Antibody Fv design against dihydroneopterin aldolase

Target sequence, dihydroneopterin aldolase from Sphingomonadaceae: MPLQLKAAADRRPAAAVEPRRIEMTQKIIVRDIRLAADIGVYAHEIGRLQALTVHVALQVLAQKSDRLADTIDYNVIVAHASALATQRIDLIETFAQRLALACLDHPPVLEVEVQVEKPGALANGMASAQVVMKAL

Starting Fv: VH: QVQLVQSGAEVKKPGSSVKVSCKASGGSLLLYETSWVRQAPGQGLEWMGGILHFLGTTNYAQKFQGRVTITADESSAYMELSSLRSEDTAVYYCATGHILSPGNTFTYWGQGTLVTVSS VL: DIQMTQSPSTLSASVGDRVTITCRASQNINKYLAWYQQKPGKAPNLLIYKASTLHTGVPSRFSGSGSGTEFTLTISSLQPDDLATYYCQQFLREPTFGQGTKVEVK

The predicted pose of the binder on its target:
């Protein structure tokens, strides 16, 4: 090896210990997305906006630079959820599936977890749906 | 900006089957739902069914349940209609929309495929 | 099925006329209605979705209104290029289309 370990690309001495290999995954978590959506299957629900609370967790590839283009913009996640909220969707399970698909279609994303809470779904209790999707 | 190209016209005999293809030019349909809509000569539009490309989940109009099979891959959708009758003579369109589009609208349409059923 | 009924079935008008097409649903579909234009020999094109929102690239002379069971498509000043058949379509449930309104330019 060159005795000149001061090359611009190598900042460690030539006799330095071999770097440990590390594996890193990163999560981006967007919580408490509050939406008004036309959701539910019953006649009294159709056409009436209901509150949904949405949580999204993304496992992403670790980026090598401090650039937005090398990761996913969390504002994009909120935009996906907002777009879905403008649709008529019968089931919170379907809402969760479509949001997870939209988020997974971004190249750095390895896994998506979506939770959709419908607090007004039951007279007693709350209904929630959760979807996990992994890129294979 | 999705461009859909369908397979060519077909002439079929009663009792046979037809399979029509629909391919996205240079793109992915994974986040799209593709539907098949037909139009008999001089008549209106009739939805037959659709498929969400990513999950392969299908929904069929009750009129066609049991005779239509819709399949898909990343860039294409396929519709097979069996037990053909003369009243199945129509132009068959594929139409697609992004899962994030407001409402389940048919945003992009193929050019249509004429299927003629005659003895 | 939600049945969609359009009126009139055929309409003749002069260039510059205001044209109104009505679409009625057999049950309340809120605003979940789209309008399509089909020119002779061509595939349909999306004009309006969610009753009143103009699709990108559609001329501003087209507008939509209504909710519930009654909807209208209006062409404020008919152009020769508007010769077509127009279809409404509900998307609250399994998609169904109106029977169409053929617009002829005198």

The site combined a helical face, including His80, Leu84, Arg98, Leu101 and Asp105, with loops carrying Asp38, Ile46, Gly47, Gln87, Arg88 and Asp90. Initially VH covered the helices and Gln87, while VL lay against the loops. Numbering is sequential along each chain; binder residues are marked VH or VL, and unmarked residues are the target's. All structures and binding outcomes were computed, and nothing was measured. Each step modified the incumbent, the best design up to then, and was compared with it.

Step 1 made VH L52R and F54S, and predicted binding was greatly reduced. VH Phe54 had rested on Leu101, which VH Leu52 grazed. The variant could not be placed reliably on the target, but polar side chains plausibly suited this hydrophobic spot poorly. The starting design remained the incumbent.

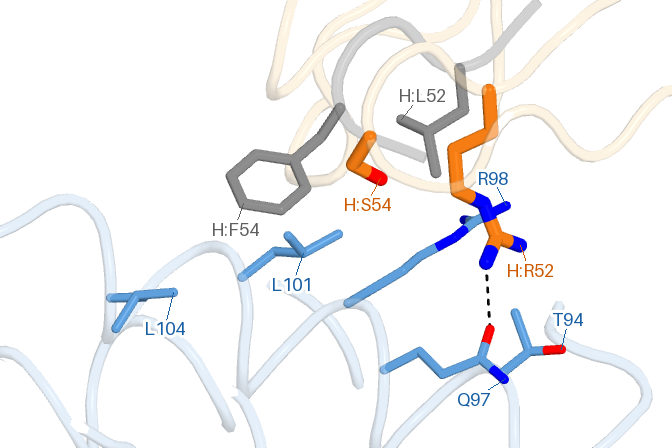
VH L52R and F54S near Gln97, Arg98, Leu101 and Leu104, with old side chains gray, new ones orange and target residues blue. These views use one predicted model apiece and draw its polar contacts as dashes; the text goes by what most predictions agree on, which may be fewer bonds.

Step 2 paired VH L52K with VL Y32F, which the calculation strongly disfavored. VL Tyr32 had lain against Asp38 and Arg88 and hydrogen-bonded to Asp38, a bond phenylalanine cannot make without the hydroxyl. Lysine again brought charge toward Leu101. No dependable complex emerged to separate these explanations, and both substitutions were dropped.

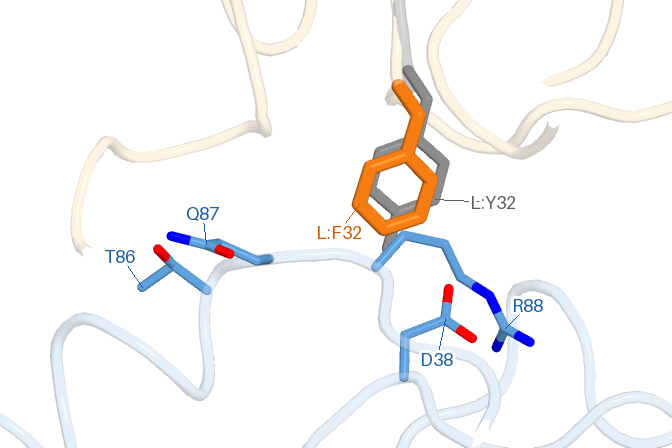
VL Y32F beside Asp38, Thr86, Gln87 and Arg88.

Step 3 combined VH E33Q, VH L100I and VL L92F. The predicted effect was strongly negative. VH Glu33 had formed a salt bridge with Arg98, VH Leu100 had nestled among His80, Leu84 and Ala102, and VL Leu92 had touched Ile46 and Arg88. Lost charge or altered shape could have been responsible, but the binding arrangement was too uncertain to tell. None was kept.

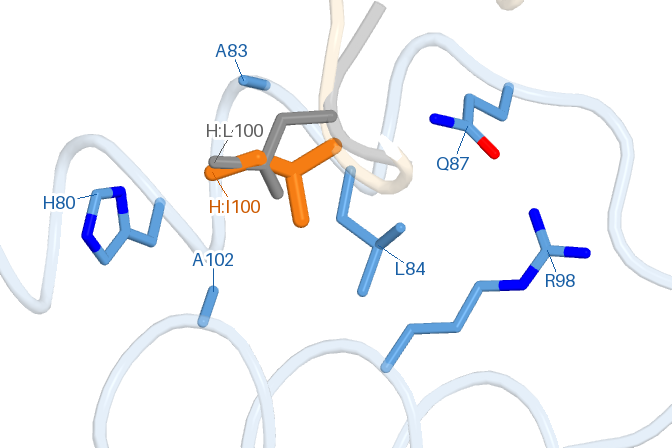
VH L100I among His80, Ala83, Leu84 and Ala102.

Step 4 introduced VH L30R, VH G56R and VL L92A, and predicted binding was improved. VH Arg30 formed a salt bridge with Asp105, where leucine had made no lasting contact, while VH Arg56 did not engage the target. VL Ala92 kept Ile46 but let go of Arg88. Elsewhere, VH Leu55 reached Gln97 and Met133, and VL Arg93 hydrogen-bonded to the Val41 backbone. The new charge pair was a plausible contributor, though not tested alone. All three substitutions entered the incumbent.

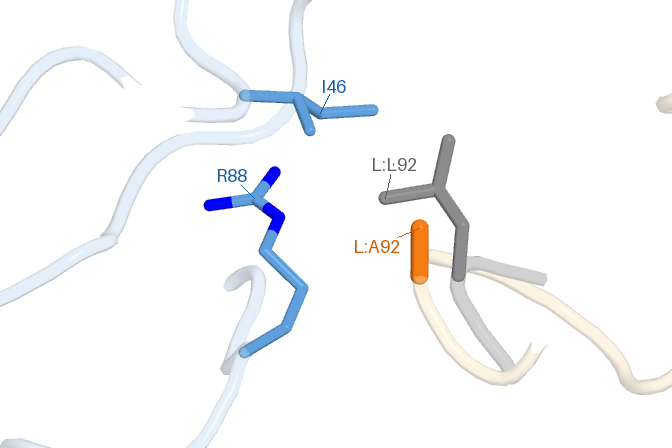
VL L92A next to Ile46 and Arg88.

Step 5 tried VH L100F and S101E, leaving the design much less likely to bind, by the model. VH Phe100 retained His80, Leu84 and Ala102 and added a backbone hydrogen bond to Gln87, but lost leucine's contact with Ala83. VH Glu101 preserved serine's backbone bond to Gln87, while VH Ile99 came off Leu101. The larger ring may have shifted the loop, or the added charge may have been unwelcome. The incumbent stood.

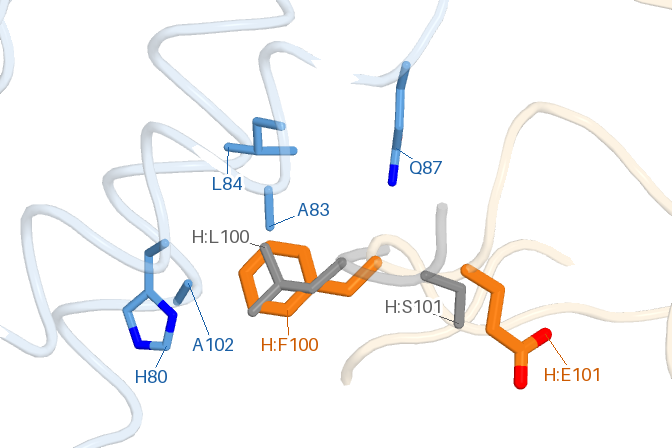
VH L100F and S101E with His80, Ala83, Leu84, Gln87 and Ala102.

Step 6 made the reversion VH R30L together with VH N104D, and predicted binding fell sharply. The Asp105 salt bridge disappeared. VH Asn104 had brushed Gln87, Arg88 and Arg98, whereas aspartate held no contact despite the nearby arginines. Either loss could have mattered, and the pair was discarded.

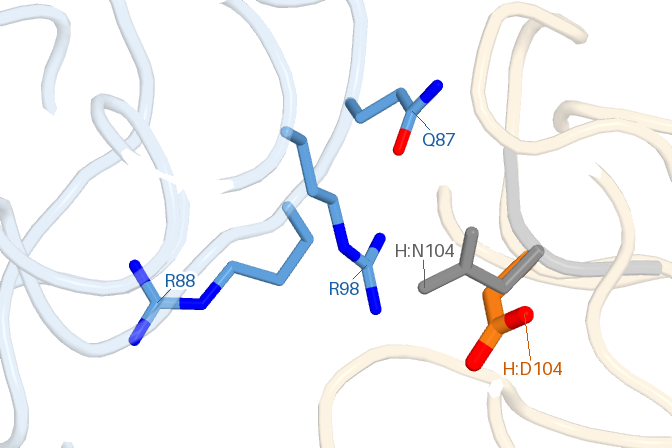
VH N104D near Gln87, Arg88 and Arg98.

Step 7 brought together VH R30Y, VH F54L and VL F91L, with a negative predicted effect. Tyrosine did not replace the bridge to Asp105. VH Leu54 kept Leu101 but lost phenylalanine's contact with Leu104, and VL position 91 remained marginal to Arg88. The missing charge pair was again a possible cause. The incumbent was retained.

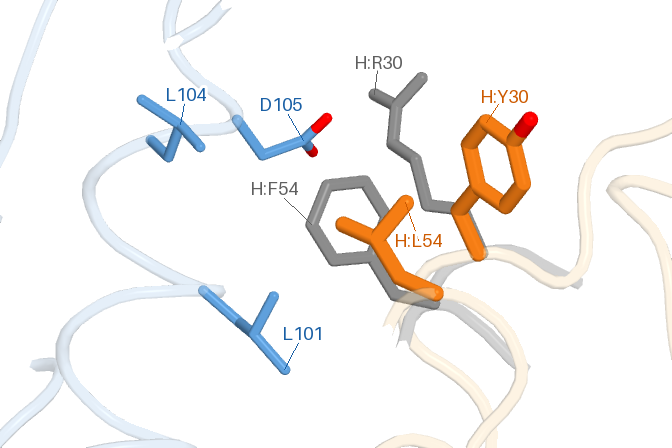
VH F54L and R30Y facing Leu101, Leu104 and Asp105.

Step 8 made VH F54G and VL F91A, and the calculation favored the result. Glycine gave up the ring's packing on Leu101 and Leu104, only skimming Leu101, and VL Ala91 stayed at the fringe of Arg88. VH Leu55 also lost Gln97, and VH Ile99 lost Leu101. These losses did not explain the gain; removing bulk may have let the loops settle more comfortably. This became the incumbent.

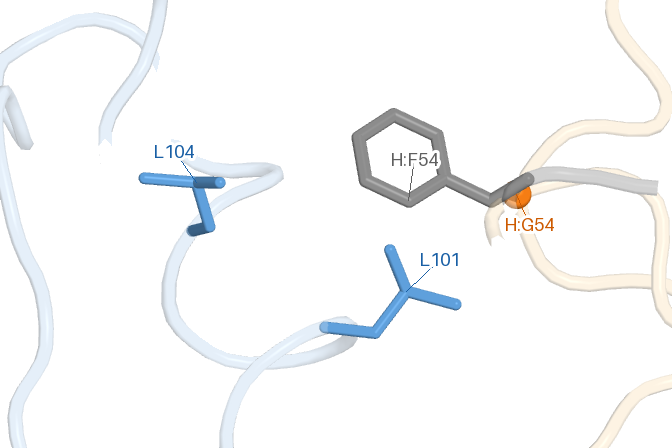
VH F54G beside Leu101 and Leu104.

Step 9 tested VH G54F and I99A. Predicted binding was greatly reduced. The restored ring regained Leu101 and Leu104, but VH Ala99 exchanged isoleucine's packing on Arg98 and backbone bond to Gln87 for a backbone bond to Arg98. VH Leu31, Leu55 and Leu100 each lost a hydrophobic contact, suggesting poorer seating on the helices despite new hydrogen bonds to Thr86 and Gln87. Neither substitution was kept.

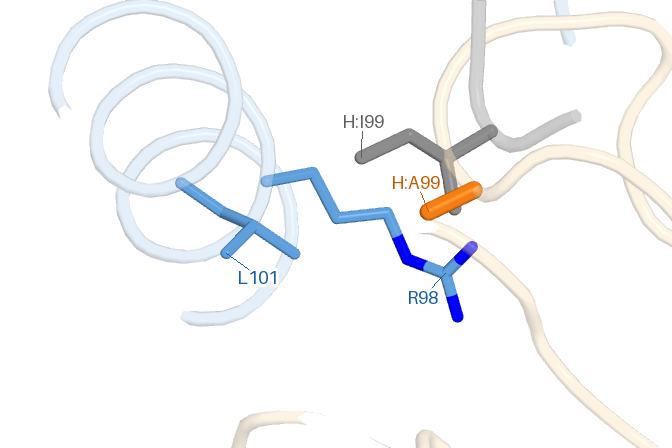
VH I99A near Arg98 and Leu101.

Step 10 combined VH R30L with VL N30S and A92N, and the model rated the design less likely to bind. The Asp105 bridge gave way to glancing contacts. VL Ser30 only brushed the loop where asparagine had leaned on Gly47. VL Asn92 added Arg88 to its Ile46 contact, while VL Arg93 lost Ile46. The decline fitted the earlier removals of VH Arg30, although the VL substitutions could have contributed. The incumbent stayed.

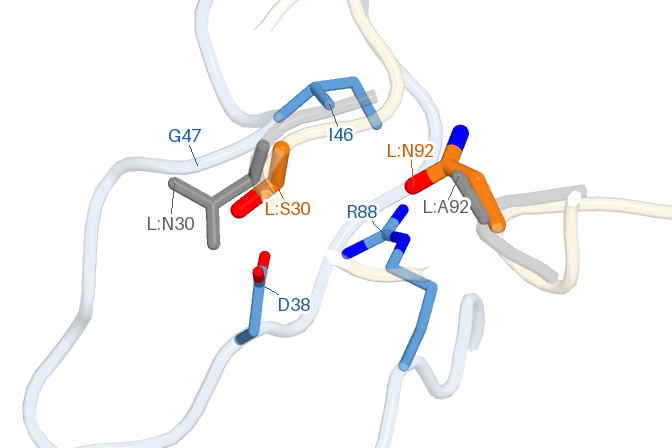
VL A92N and N30S with Asp38, Ile46, Gly47 and Arg88.

Step 11 made VL N30Y and R93V, and the predicted effect was negative. Tyrosine sat on Gly47 as asparagine had. VL Arg93 had bonded to the Val41 backbone, lain along Ile46 and paired with Asp90; valine merely grazed Ile46. VL Asn28 and Ala92 also lost their hold on Ile46. Arginine's reach and polar tip seemed to outweigh its closeness to the like-charged Arg88. Both substitutions were set aside.

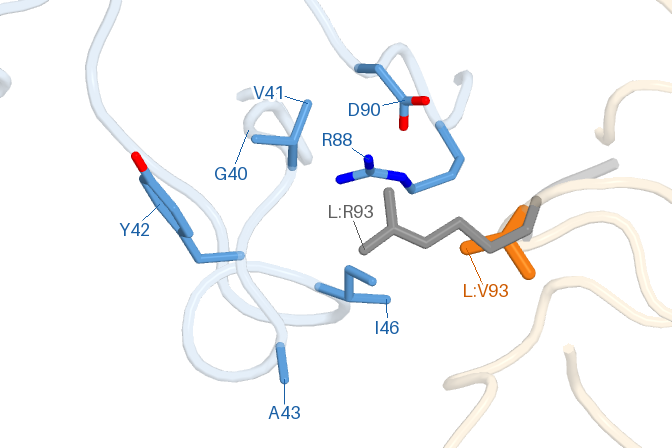
VL R93V near Val41, Ile46, Arg88 and Asp90.

Step 12 introduced VL N28L and Y32K, a pair strongly disfavored by the calculation. Leucine lost asparagine's hydrogen bond to the Ile46 backbone. VL Lys32 made a salt bridge with Asp38 but abandoned tyrosine's packing on Ile46, Gln87 and Arg88. The bond from VL Lys50 to the Thr86 backbone and the VL Arg93 bridge to Asp90 also went. The new charge pair apparently could not make up for this network, and the incumbent remained.

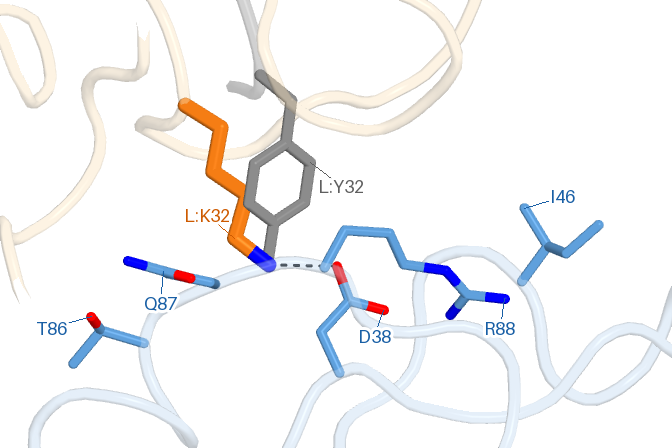
VL Y32K among Asp38, Ile46, Gln87 and Arg88.

Step 13 tried VH E33V and G54T, and predicted binding was reduced. Threonine pressed against Leu101 more fully than glycine, but valine removed the salt bridge and scarcely reached Arg98. As in step 3, leaving Arg98 without its acidic partner was a likely cost, though not an isolated one. The pair was dropped.

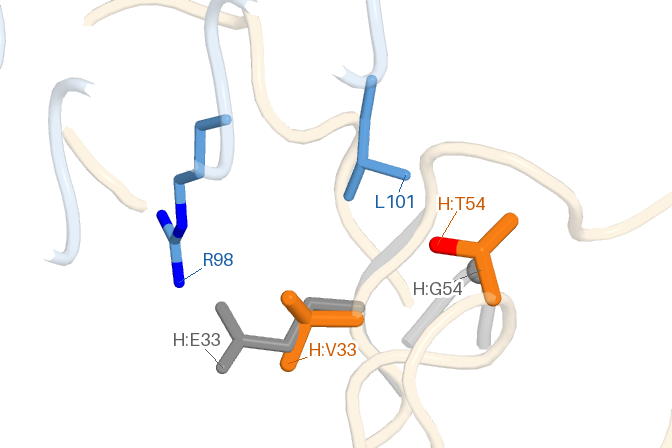
VH E33V and G54T facing Arg98 and Leu101.

Step 14 combined VH G54N, VH I99Y and VL I29L. By the model, this design was far less likely to bind. VH Tyr99 kept isoleucine's contacts, reached Leu101 and hydrogen-bonded to the Ala102 backbone. VH Asn54 also settled on Leu101, while VL position 29 still only skirted Ile46. However, VH Leu31 lost Leu101 and Ala102, and VH Leu52 lost Leu101, suggesting that the larger side chains crowded out their neighbors. The incumbent was kept.

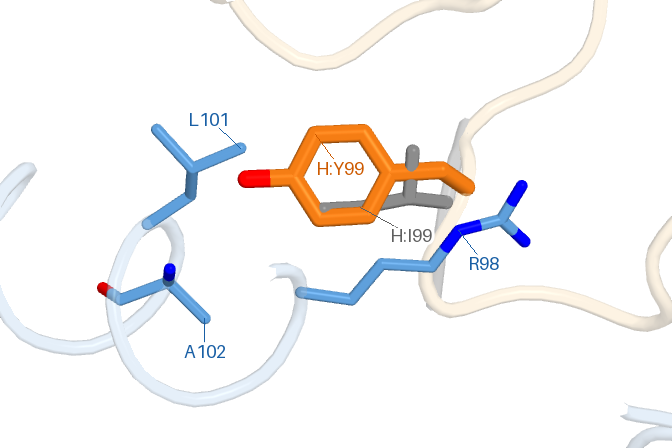
VH I99Y beside Arg98, Leu101 and Ala102.

Step 15 made VH G97R and VL N30S, and the predicted effect was positive. Where glycine had made no regular contact, VH Arg97 hydrogen-bonded to Gln87, despite approaching the positive charge of Arg98. VL Ser30 rested on Ile46 in place of asparagine's contact with Gly47. Serine had also appeared in the disfavored step 10, so the arginine was a tempting explanation, but neither was tested alone. Both were carried forward.

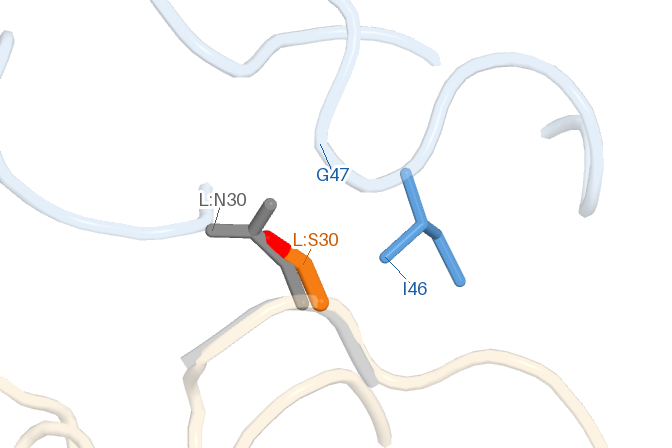
VL N30S next to Ile46 and Gly47.

The best design overall came from step 15 and carried VH L30R, F54G, G56R and G97R with VL N30S, F91A and L92A. Its interface was modelled confidently, and its predicted binding was greatly improved over the start.

Final Fv: VH: QVQLVQSGAEVKKPGSSVKVSCKASGGSLRLYETSWVRQAPGQGLEWMGGILHGLRTTNYAQKFQGRVTITADESSAYMELSSLRSEDTAVYYCATRHILSPGNTFTYWGQGTLVTVSS VL: DIQMTQSPSTLSASVGDRVTITCRASQNISKYLAWYQQKPGKAPNLLIYKASTLHTGVPSRFSGSGSGTEFTLTISSLQPDDLATYYCQQAAREPTFGQGTKVEVK

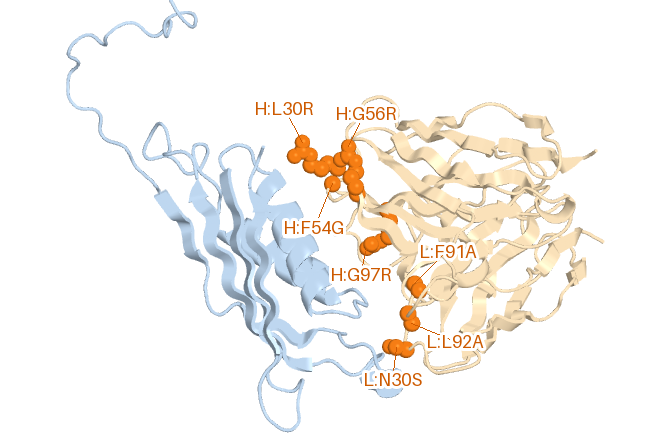
The whole final complex, with the target pale blue, the binder pale orange and side chains that differ from the start as orange spheres.

Every step changed several residues, so the preferences of individual positions remained inferences. On the helices, the predictions favored medium-sized aliphatic side chains: VH Leu31, Leu52 and Leu55 around Leu101, VH Ile99 against Arg98, and VH Leu100 among His80, Ala83, Leu84 and Ala102. They favored an acid at VH 33 to pair with Arg98, and arginine at VH 30, although its bridge to Asp105 was not among the final design's main contacts.

On the loops, the predictions favored hydrogen bonding, with Gln87 held by VH Arg97 and the backbone of VH 99 and 101, and Asp38 by VL Tyr32, whose ring also covered Gln87 and Arg88. Polar side chains at VH Asn104 and VL Asn28, Lys50 and Arg93 engaged the target's backbone. The favored designs came to carry small residues at VH 54 and VL 30, 91 and 92. The calculations argued against positive charge at VH 52, aromatic bulk at VH 99 or 100, and replacing VH Glu33, VL Tyr32 or VL Arg93, even in variants that gained contacts elsewhere.